Designing a minibinder against a NERD domain-containing protein

Our target is a NERD domain-containing protein from Pseudomonadota.

Target sequence: MTPGERRFGRRLESHLEDDYLCWYDVPVGPNRVHPDFIVFHPRRGLLVLEVKDWKLDSIQSIDRASVTLLTPKGLRRAVNPLEQARQNVFSVIQLFEGDPVLTVGEREHYQGRLLFPWGYGLVLANISRDVFQSTDLGQVLQPSMVICRDEITGAARELCSQRCR

Starting binder sequence: DWLEDLKLVLKKKRIPAIAYVVYNKKKKQNEVVVKFISEKGNTSTMAYPVAKLESKDGEENFKDLIIDVKAYYKIFKAEVAE

Modelled complex:
Amino acid sequence: MTPGERRFGRRLESHLEDDYLCWYDVPVGPNRVHPDFIVFHPRRGLLVLEVKDWKLDSIQSIDRASVTLLTPKGLRRAVNPLEQARQNVFSVIQLFEGDPVLTVGEREHYQGRLLFPWGYGLVLANISRDVFQSTDLGQVLQPSMVICRDEITGAARELCSQRCR
Amino acid sequence: DWLEDLKLVLKKKRIPAIAYVVYNKKKKQNEVVVKFISEKGNTSTMAYPVAKLESKDGEENFKDLIIDVKAYYKIFKAEVAE
Repeated sequence: MTPGERRFGRRLESHLEDDYLCWYDVPVGPNRVHPDFIVFHPRRGLLVLEVKDWKLDSIQSIDRASVTLLTPKGLRRAVNPLEQARQNVFSVIQLFEGDPVLTVGEREHYQGRLLFPWGYGLVLANISRDVFQSTDLGQVLQPSMVICRDEITGAARELCSQRCR
Repeated sequence: DWLEDLKLVLKKKRIPAIAYVVYNKKKKQNEVVVKFISEKGNTSTMAYPVAKLESKDGEENFKDLIIDVKAYYKIFKAEVAE
């Protein structure tokens, strides 16, 4: 567990209502992916998040598919974390769609559709919103799907306060 | 009786879990706990506030609880699988 994951996890625990479910680093789906966080509420839906402790200086290049990071061991290529979060949420959806209790019944929208909304996102634990906006990161990391360092407490509080529409 | 209805759902859906009420001293509230047990003996628990089940919205909140139980069970099964 990274420092950023620990900080975000503590804010979720302190702000989420008692009727939320939250999982950290559990394997899901046929590919056994490990989402950093899975957050679930029966009415507000499913949210799958990746948390990255990147420093801005470590990001050498990034596109919508991949990122190249400068590490102490040299350059490392990885999947774009927002794309990783997207793949992860679909693995969780696939798991849930196998259960009739979690799906919309036989309606005009076909079998297997979940009863609740879903989404995914990225937490940048070491990059503020102002720094994020001063870069080109928003061209490949949709800003509305990113939670920056200074927004972590507010995002946890927002999840807690919006359990009913 | 929502607790007996919950136990019936666990039995009918063949979910290997038990349900019971405990008082959570840290949160100062009664909670229904669902304890899942795998064939290998792994266990995991979830909790849900009793006050929500006994409120005026209790029937709707019971439906939410069932959805939570199924979501939790799906994740628990995936986690304990090899």

Every structure and binding outcome here is a computational prediction, and none comes from an experiment.

1. We begin with the binder swap K70->R, and predicted affinity increases over the starting design. On the binder's third helix, lysine lies against the target's D99, V101 and L102 and forms a salt bridge with D99. Arginine does just the same, so the contacts don't explain the gain. This variant becomes the reference, the best design so far, on which we build the next round.

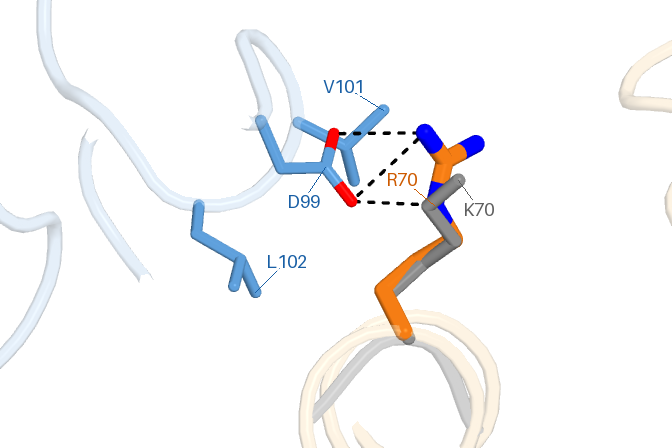
K70->R, with the old side chain in gray, the new one in orange, and target residues D99, V101 and L102 in blue. These views use one predicted model apiece and draw its polar contacts as dashes; a bond that most other predictions lack is treated as absent in the text.

2. Next come two swaps together, P49->I and K74->Y, and predicted affinity decreases sharply. In the reference, P49 on the binder's third strand touches target D18, while K74 on the third helix rests against target L95, F96 and D99. The variant cannot be placed reliably on the target, so we have no new contacts to read, and either swap could be responsible. We keep neither.

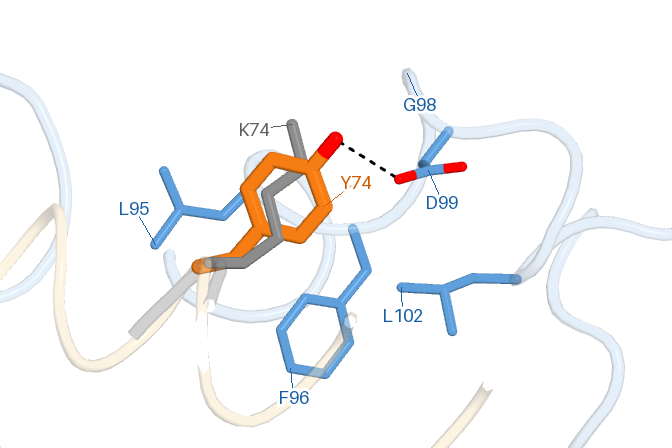
K74->Y, shown with target residues L95, F96, D99 and L102.

3. The swap Y72->L is predicted to destabilize the complex. From the third helix, the binder's tyrosine reaches both L21 and W23, two strand residues of the target. Leucine keeps W23 but loses L21, which suggests that a broad aromatic ring covers this hydrophobic surface better than a smaller aliphatic group. Tyrosine stays.

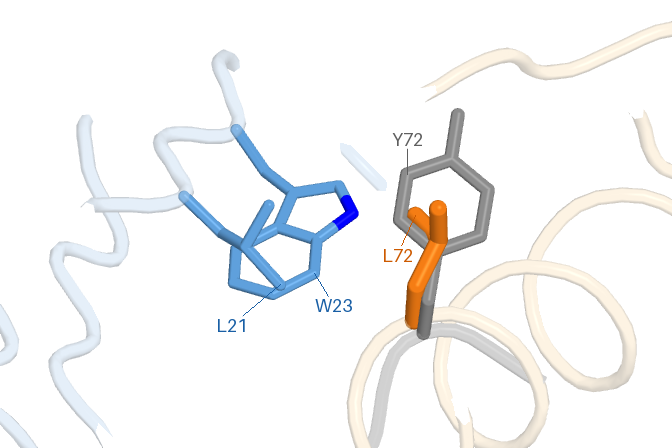
Y72->L beside target residues L21 and W23.

4. Now take K74->A with I75->A. Together they are predicted to destabilize the complex severely. In the reference, binder I75 sits among the target's W23, V26, I38 and F96, and its neighbor K74 meets target L95, F96 and D99. No trustworthy binding geometry emerges for the variant. Two methyl groups probably leave much of that surface uncovered, though this round cannot divide the cost between them. The reference stands.

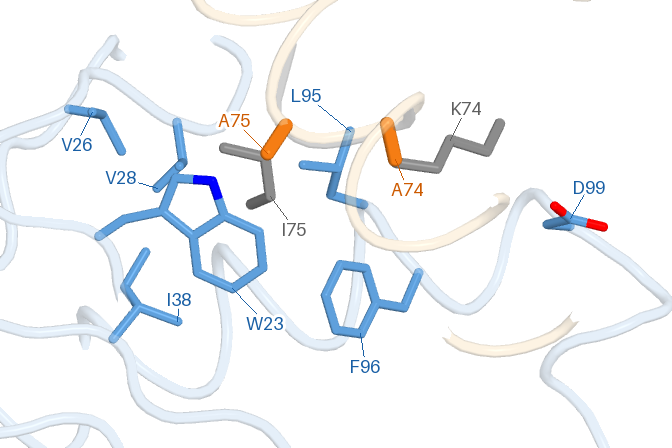
K74->A and I75->A laid onto the earlier design's pose, with target residues including W23, I38, L95 and F96.

5. With N61->G and I75->R, both in the third helix, we get a large decrease in predicted affinity. Binder N61 only grazes target R43, whereas I75 occupies the hydrophobic cluster we just met. Where the variant would sit is uncertain. Burying a charge in that cluster should be costly, and glycine can also weaken a helix, so both swaps are suspects. Both are dropped.

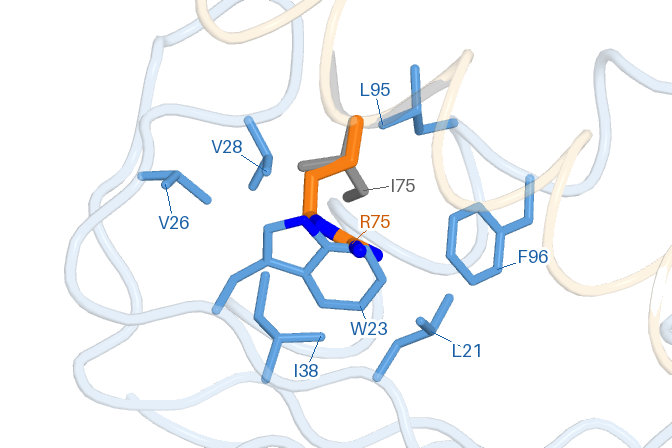
I75->R superimposed on the earlier design's pose, with target residues including W23, V26, I38 and F96.

6. What about I67->D on its own? Predicted affinity decreases steeply. This isoleucine, also on the third helix, nestles against the target's F40, P42 and L102, all nonpolar. With aspartate there is no dependable model of the complex, plausibly because a carboxylate would have to shed water there without gaining a polar partner. We hold on to isoleucine.

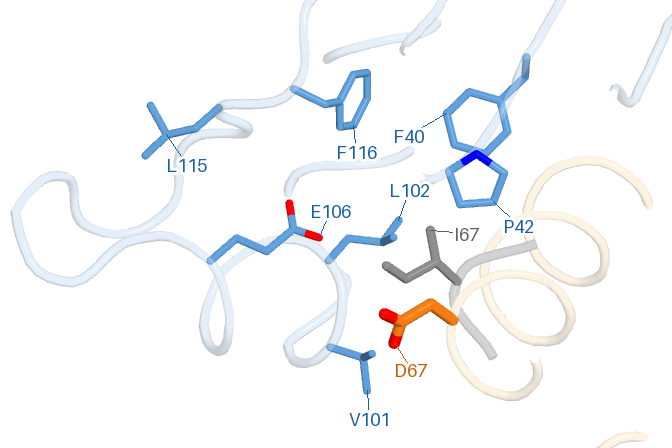
I67->D among target residues including F40, P42, L102 and F116.

7. We return to binder position 72 with Y72->N, which is predicted to destabilize the complex greatly. Asparagine still touches target L21 and W23, as tyrosine does, although elsewhere binder K52 loses its packing against target D19. Touching the same neighbors is evidently not enough: a small polar amide is likely a poor substitute for a ring on a hydrophobic surface. The reference is unchanged.

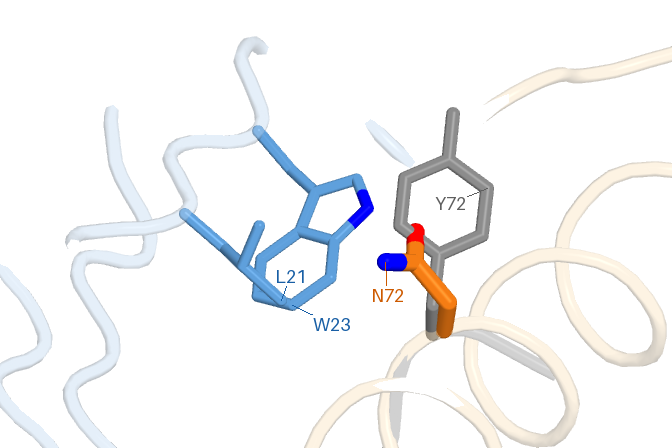
Y72->N with the target's L21 and W23.

8. This round tries D64->I, and the decrease in predicted affinity is large. Early in the third helix, the binder's aspartate lies against the target loop residues P42 and R43 and makes a salt bridge to the arginine. The variant yields no convincing placement. Isoleucine cannot pair with a positive charge, so loss of that bridge is a reasonable explanation. Aspartate remains.

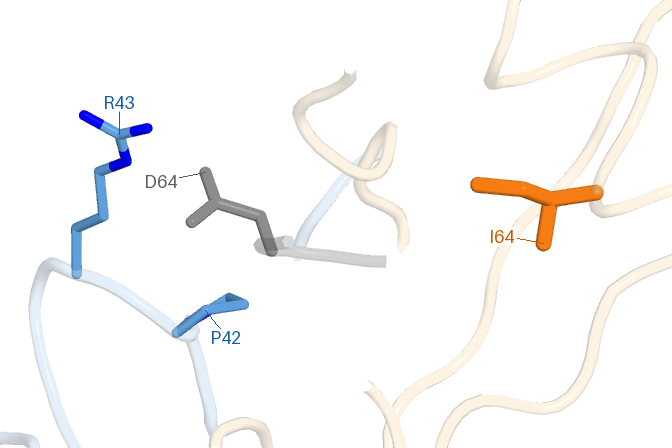
D64->I overlaid on the earlier design's pose, next to target P42 and R43.

9. Toward the other end of that helix, E79->L is predicted to destabilize the complex strongly. Glutamate contacts the target's V26 and P27, while the leucine variant has no well-defined bound arrangement. You might expect leucine to suit such nonpolar neighbors, so the contacts leave this result unexplained. We keep glutamate.

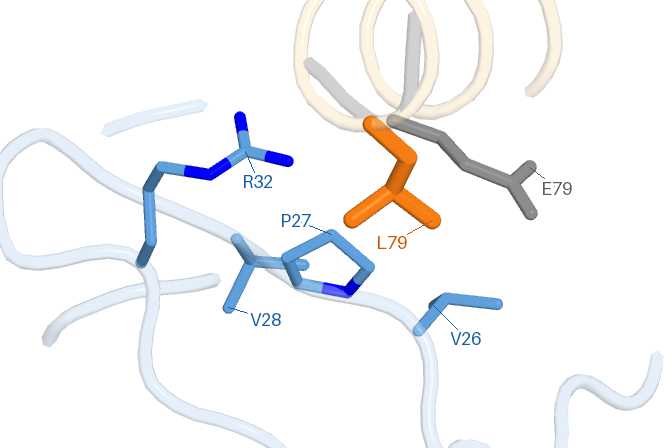
E79->L placed on the earlier design's pose, with target V26, P27, V28 and R32.

10. When K52->R is combined with Y72->N, predicted affinity decreases by a wide margin. On the binder's second helix, arginine preserves lysine's packing and salt bridge with target D19. Asparagine still meets target L21 and W23, now with a hydrogen bond to W23. Elsewhere, packing is lost between binder K27 and target D18, and between binder E79 and target V26. Since Y72->N alone is already very costly, it is the likelier cause. Neither swap goes forward.

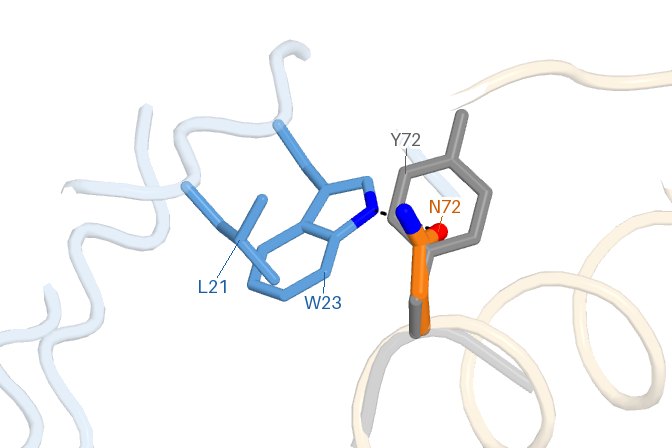
Y72->N in this paired variant, alongside target L21 and W23.

11. The swap I75->V leaves predicted affinity essentially unchanged. Valine, one carbon smaller, no longer reaches target I38 but retains W23, V26 and F96. The cluster seems to tolerate a little less bulk when the side chain is still branched and hydrophobic. With nothing gained, the reference keeps isoleucine.

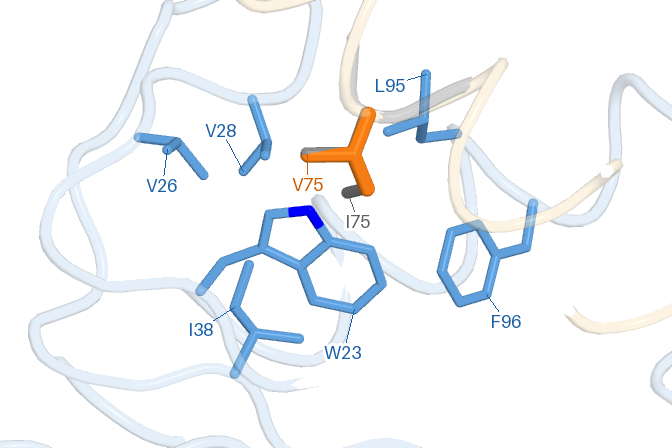
I75->V with target residues including W23, V26, I38 and F96.

12. Back at binder position 70, R70->S is predicted to stabilize the complex. Serine gives up the packing and salt bridge with target D99 while staying against V101 and L102. Meanwhile K13, on the binder's first helix, comes into contact with target V101, and binder Y48 loses touch with target D19. So the bridge from position 70 appears dispensable. Size alone won't explain why arginine ranks above lysine and serine above both; a small readjustment of the interface may contribute. The serine variant is our new reference.

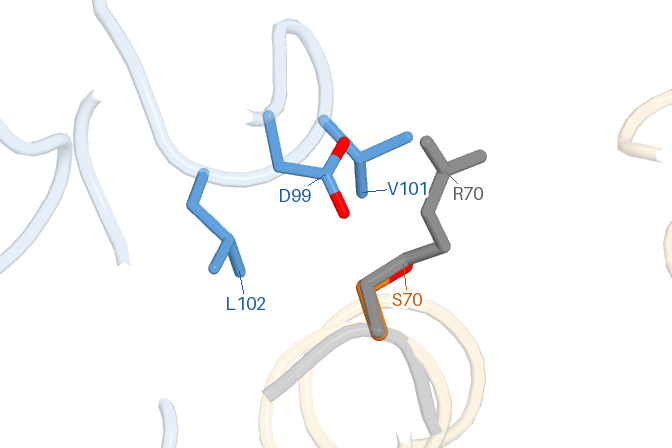
R70->S near target residues D99, V101 and L102.

13. On that background we try K74->T, and predicted affinity holds about level. Threonine maintains lysine's contacts with target L95 and F96 but not with D99, and binder Y48 regains target D19. A long, positively charged side chain is apparently not required here. The swap is not carried forward.

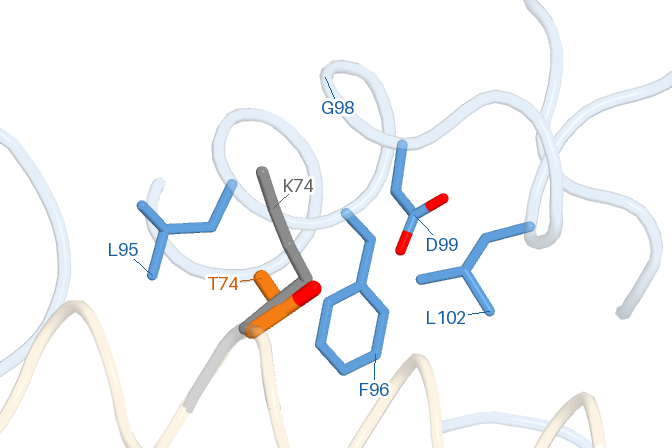
K74->T, shown with target L95, F96, D99 and L102.

14. The pair K13->R and D64->L is predicted to destabilize the complex substantially. Arginine keeps the contact with target V101 and adds a salt bridge to target D99. Leucine still touches target P42 but loses R43, salt bridge included. The binder shifts on the target, and its A78 loses a backbone hydrogen bond to target R32. Round 8 points us toward position 64 as the cause, although the two swaps are not separated here. We set both aside.

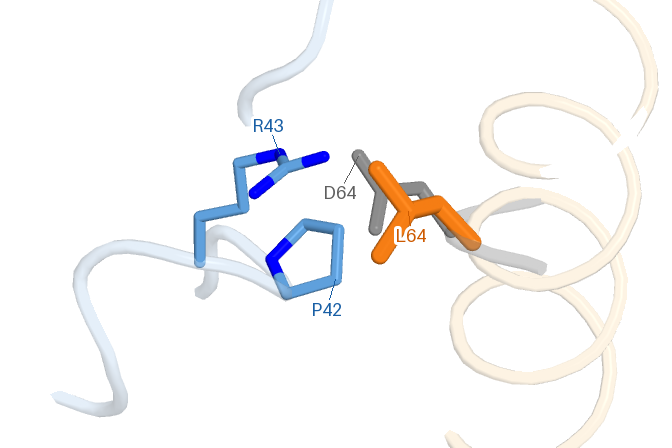
D64->L beside the target's P42 and R43.

15. Now we make D68->S and K74->H, both on the third helix, and predicted affinity increases. Where aspartate presses against target L21 and P42, serine only brushes those two and F40. Histidine retains lysine's contacts with target L95, F96 and D99, and adds hydrogen bonds to D99 and the backbone of L95. Binder M46, Y48 and I67 also pick up contacts with target L21, D19 and L102, respectively. The benefit could come from the new hydrogen bonds, from taking a charge off a nonpolar surface, or from both. The two swaps enter the reference together.

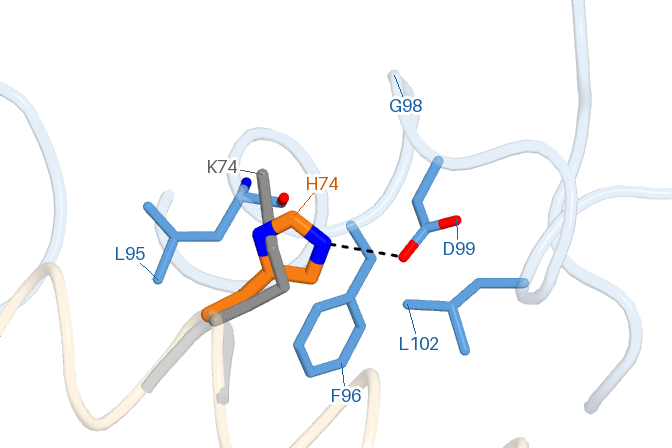
K74->H with target residues L95, F96, D99 and L102.

16. Putting P49->R together with S70->H makes little difference to predicted affinity. Arginine trades proline's packing against target D18 for a salt bridge, and histidine touches target V101 and L102 just as serine does. However, binder K27 and K52 lose their packing against target D18 and D19, respectively, so gains and losses may cancel. We stay with the reference.

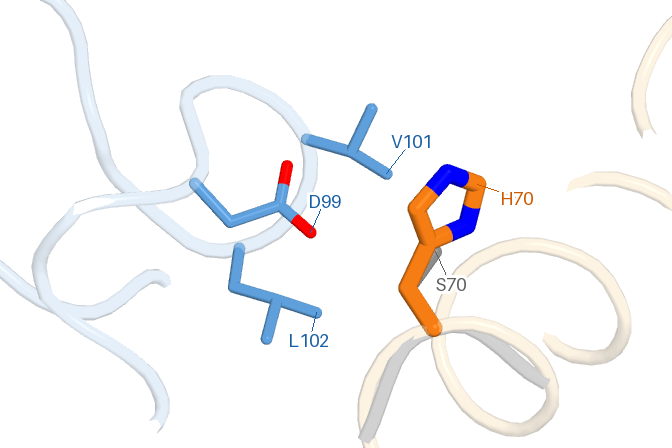
S70->H alongside target D99, V101 and L102.

17. At the binder's C-terminus, E82->F is predicted to leave the complex about as stable as before. Glutamate lies against target R32 and forms a salt bridge with it; phenylalanine keeps the contact without the bridge. Perhaps the ring compensates, or perhaps a charge pair at the chain's end contributes little. Glutamate is retained.

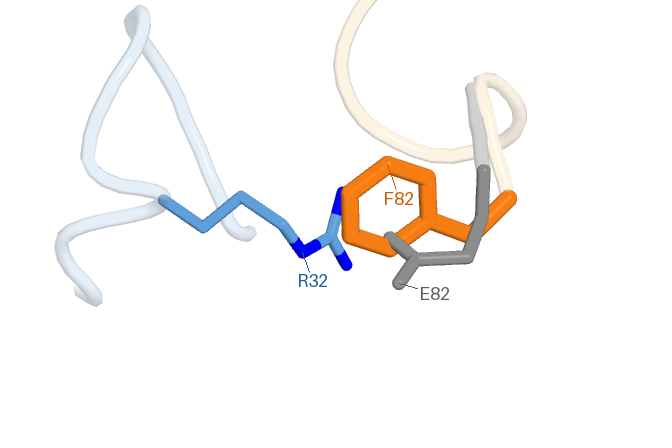
E82->F next to target residue R32.

18. In the same terminal loop, A81->V produces no appreciable change in predicted affinity. Both residues make a backbone hydrogen bond to target R32, an interaction that need not depend on the side chain. Binder E82 loses its packing against R32 at no evident net cost. The reference keeps alanine.

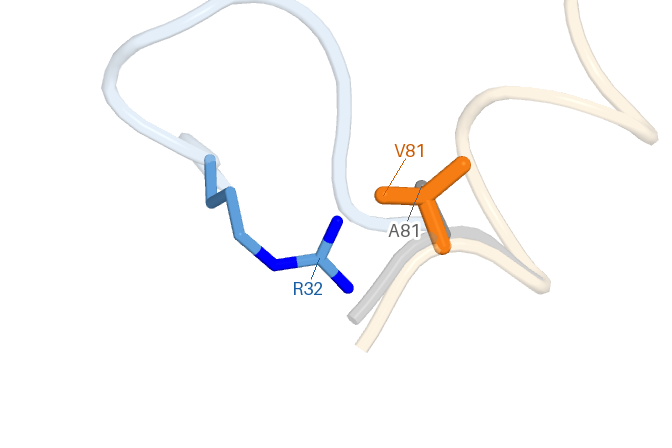
A81->V with the target's R32.

The best design overall is the reference from round 15. It differs from the start by D68->S, K70->S and K74->H, and its predicted affinity is far higher.

Final binder sequence: DWLEDLKLVLKKKRIPAIAYVVYNKKKKQNEVVVKFISEKGNTSTMAYPVAKLESKDGEENFKDLIISVSAYYHIFKAEVAE

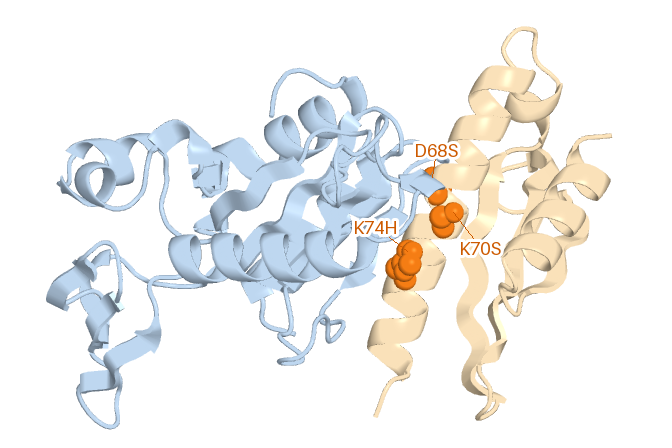
The whole final complex, with the target in pale blue, the binder in pale orange, and side chains that differ from the start as orange spheres.

So what does this target want from a binder? The predictions favor a helix that lays nonpolar side chains across its hydrophobic surface. That means isoleucine at binder position 67 against target F40, P42, L102 and F116, an aromatic tyrosine at 72 across target L21 and W23, and isoleucine or valine at 75 against target W23 and F96. Binder A71 sits among them, touching target F40 and F96, but is never varied.

Around that core, the predictions favor aspartate at binder position 64, paired with target R43, and glutamate over leucine at 79, for reasons the contacts don't reveal. Serine serves well at 70, as does serine at 68 combined with a hydrogen-bonding histidine at 74. Binder K27 and K52 supply positive partners for target D18 and D19, while the binder's last two positions tolerate the swaps tried.

The predictions disfavor charged or small polar residues at the core positions 67, 72 and 75, though the evidence at 75 comes only from paired swaps. They also disfavor losing the ring at 72 or replacing the acids at 64 and 79 with hydrophobic side chains. And they do not reward every salt bridge: those from binder positions 70 and 82 can go without a predicted penalty, whereas the one to target R43 looks worth protecting.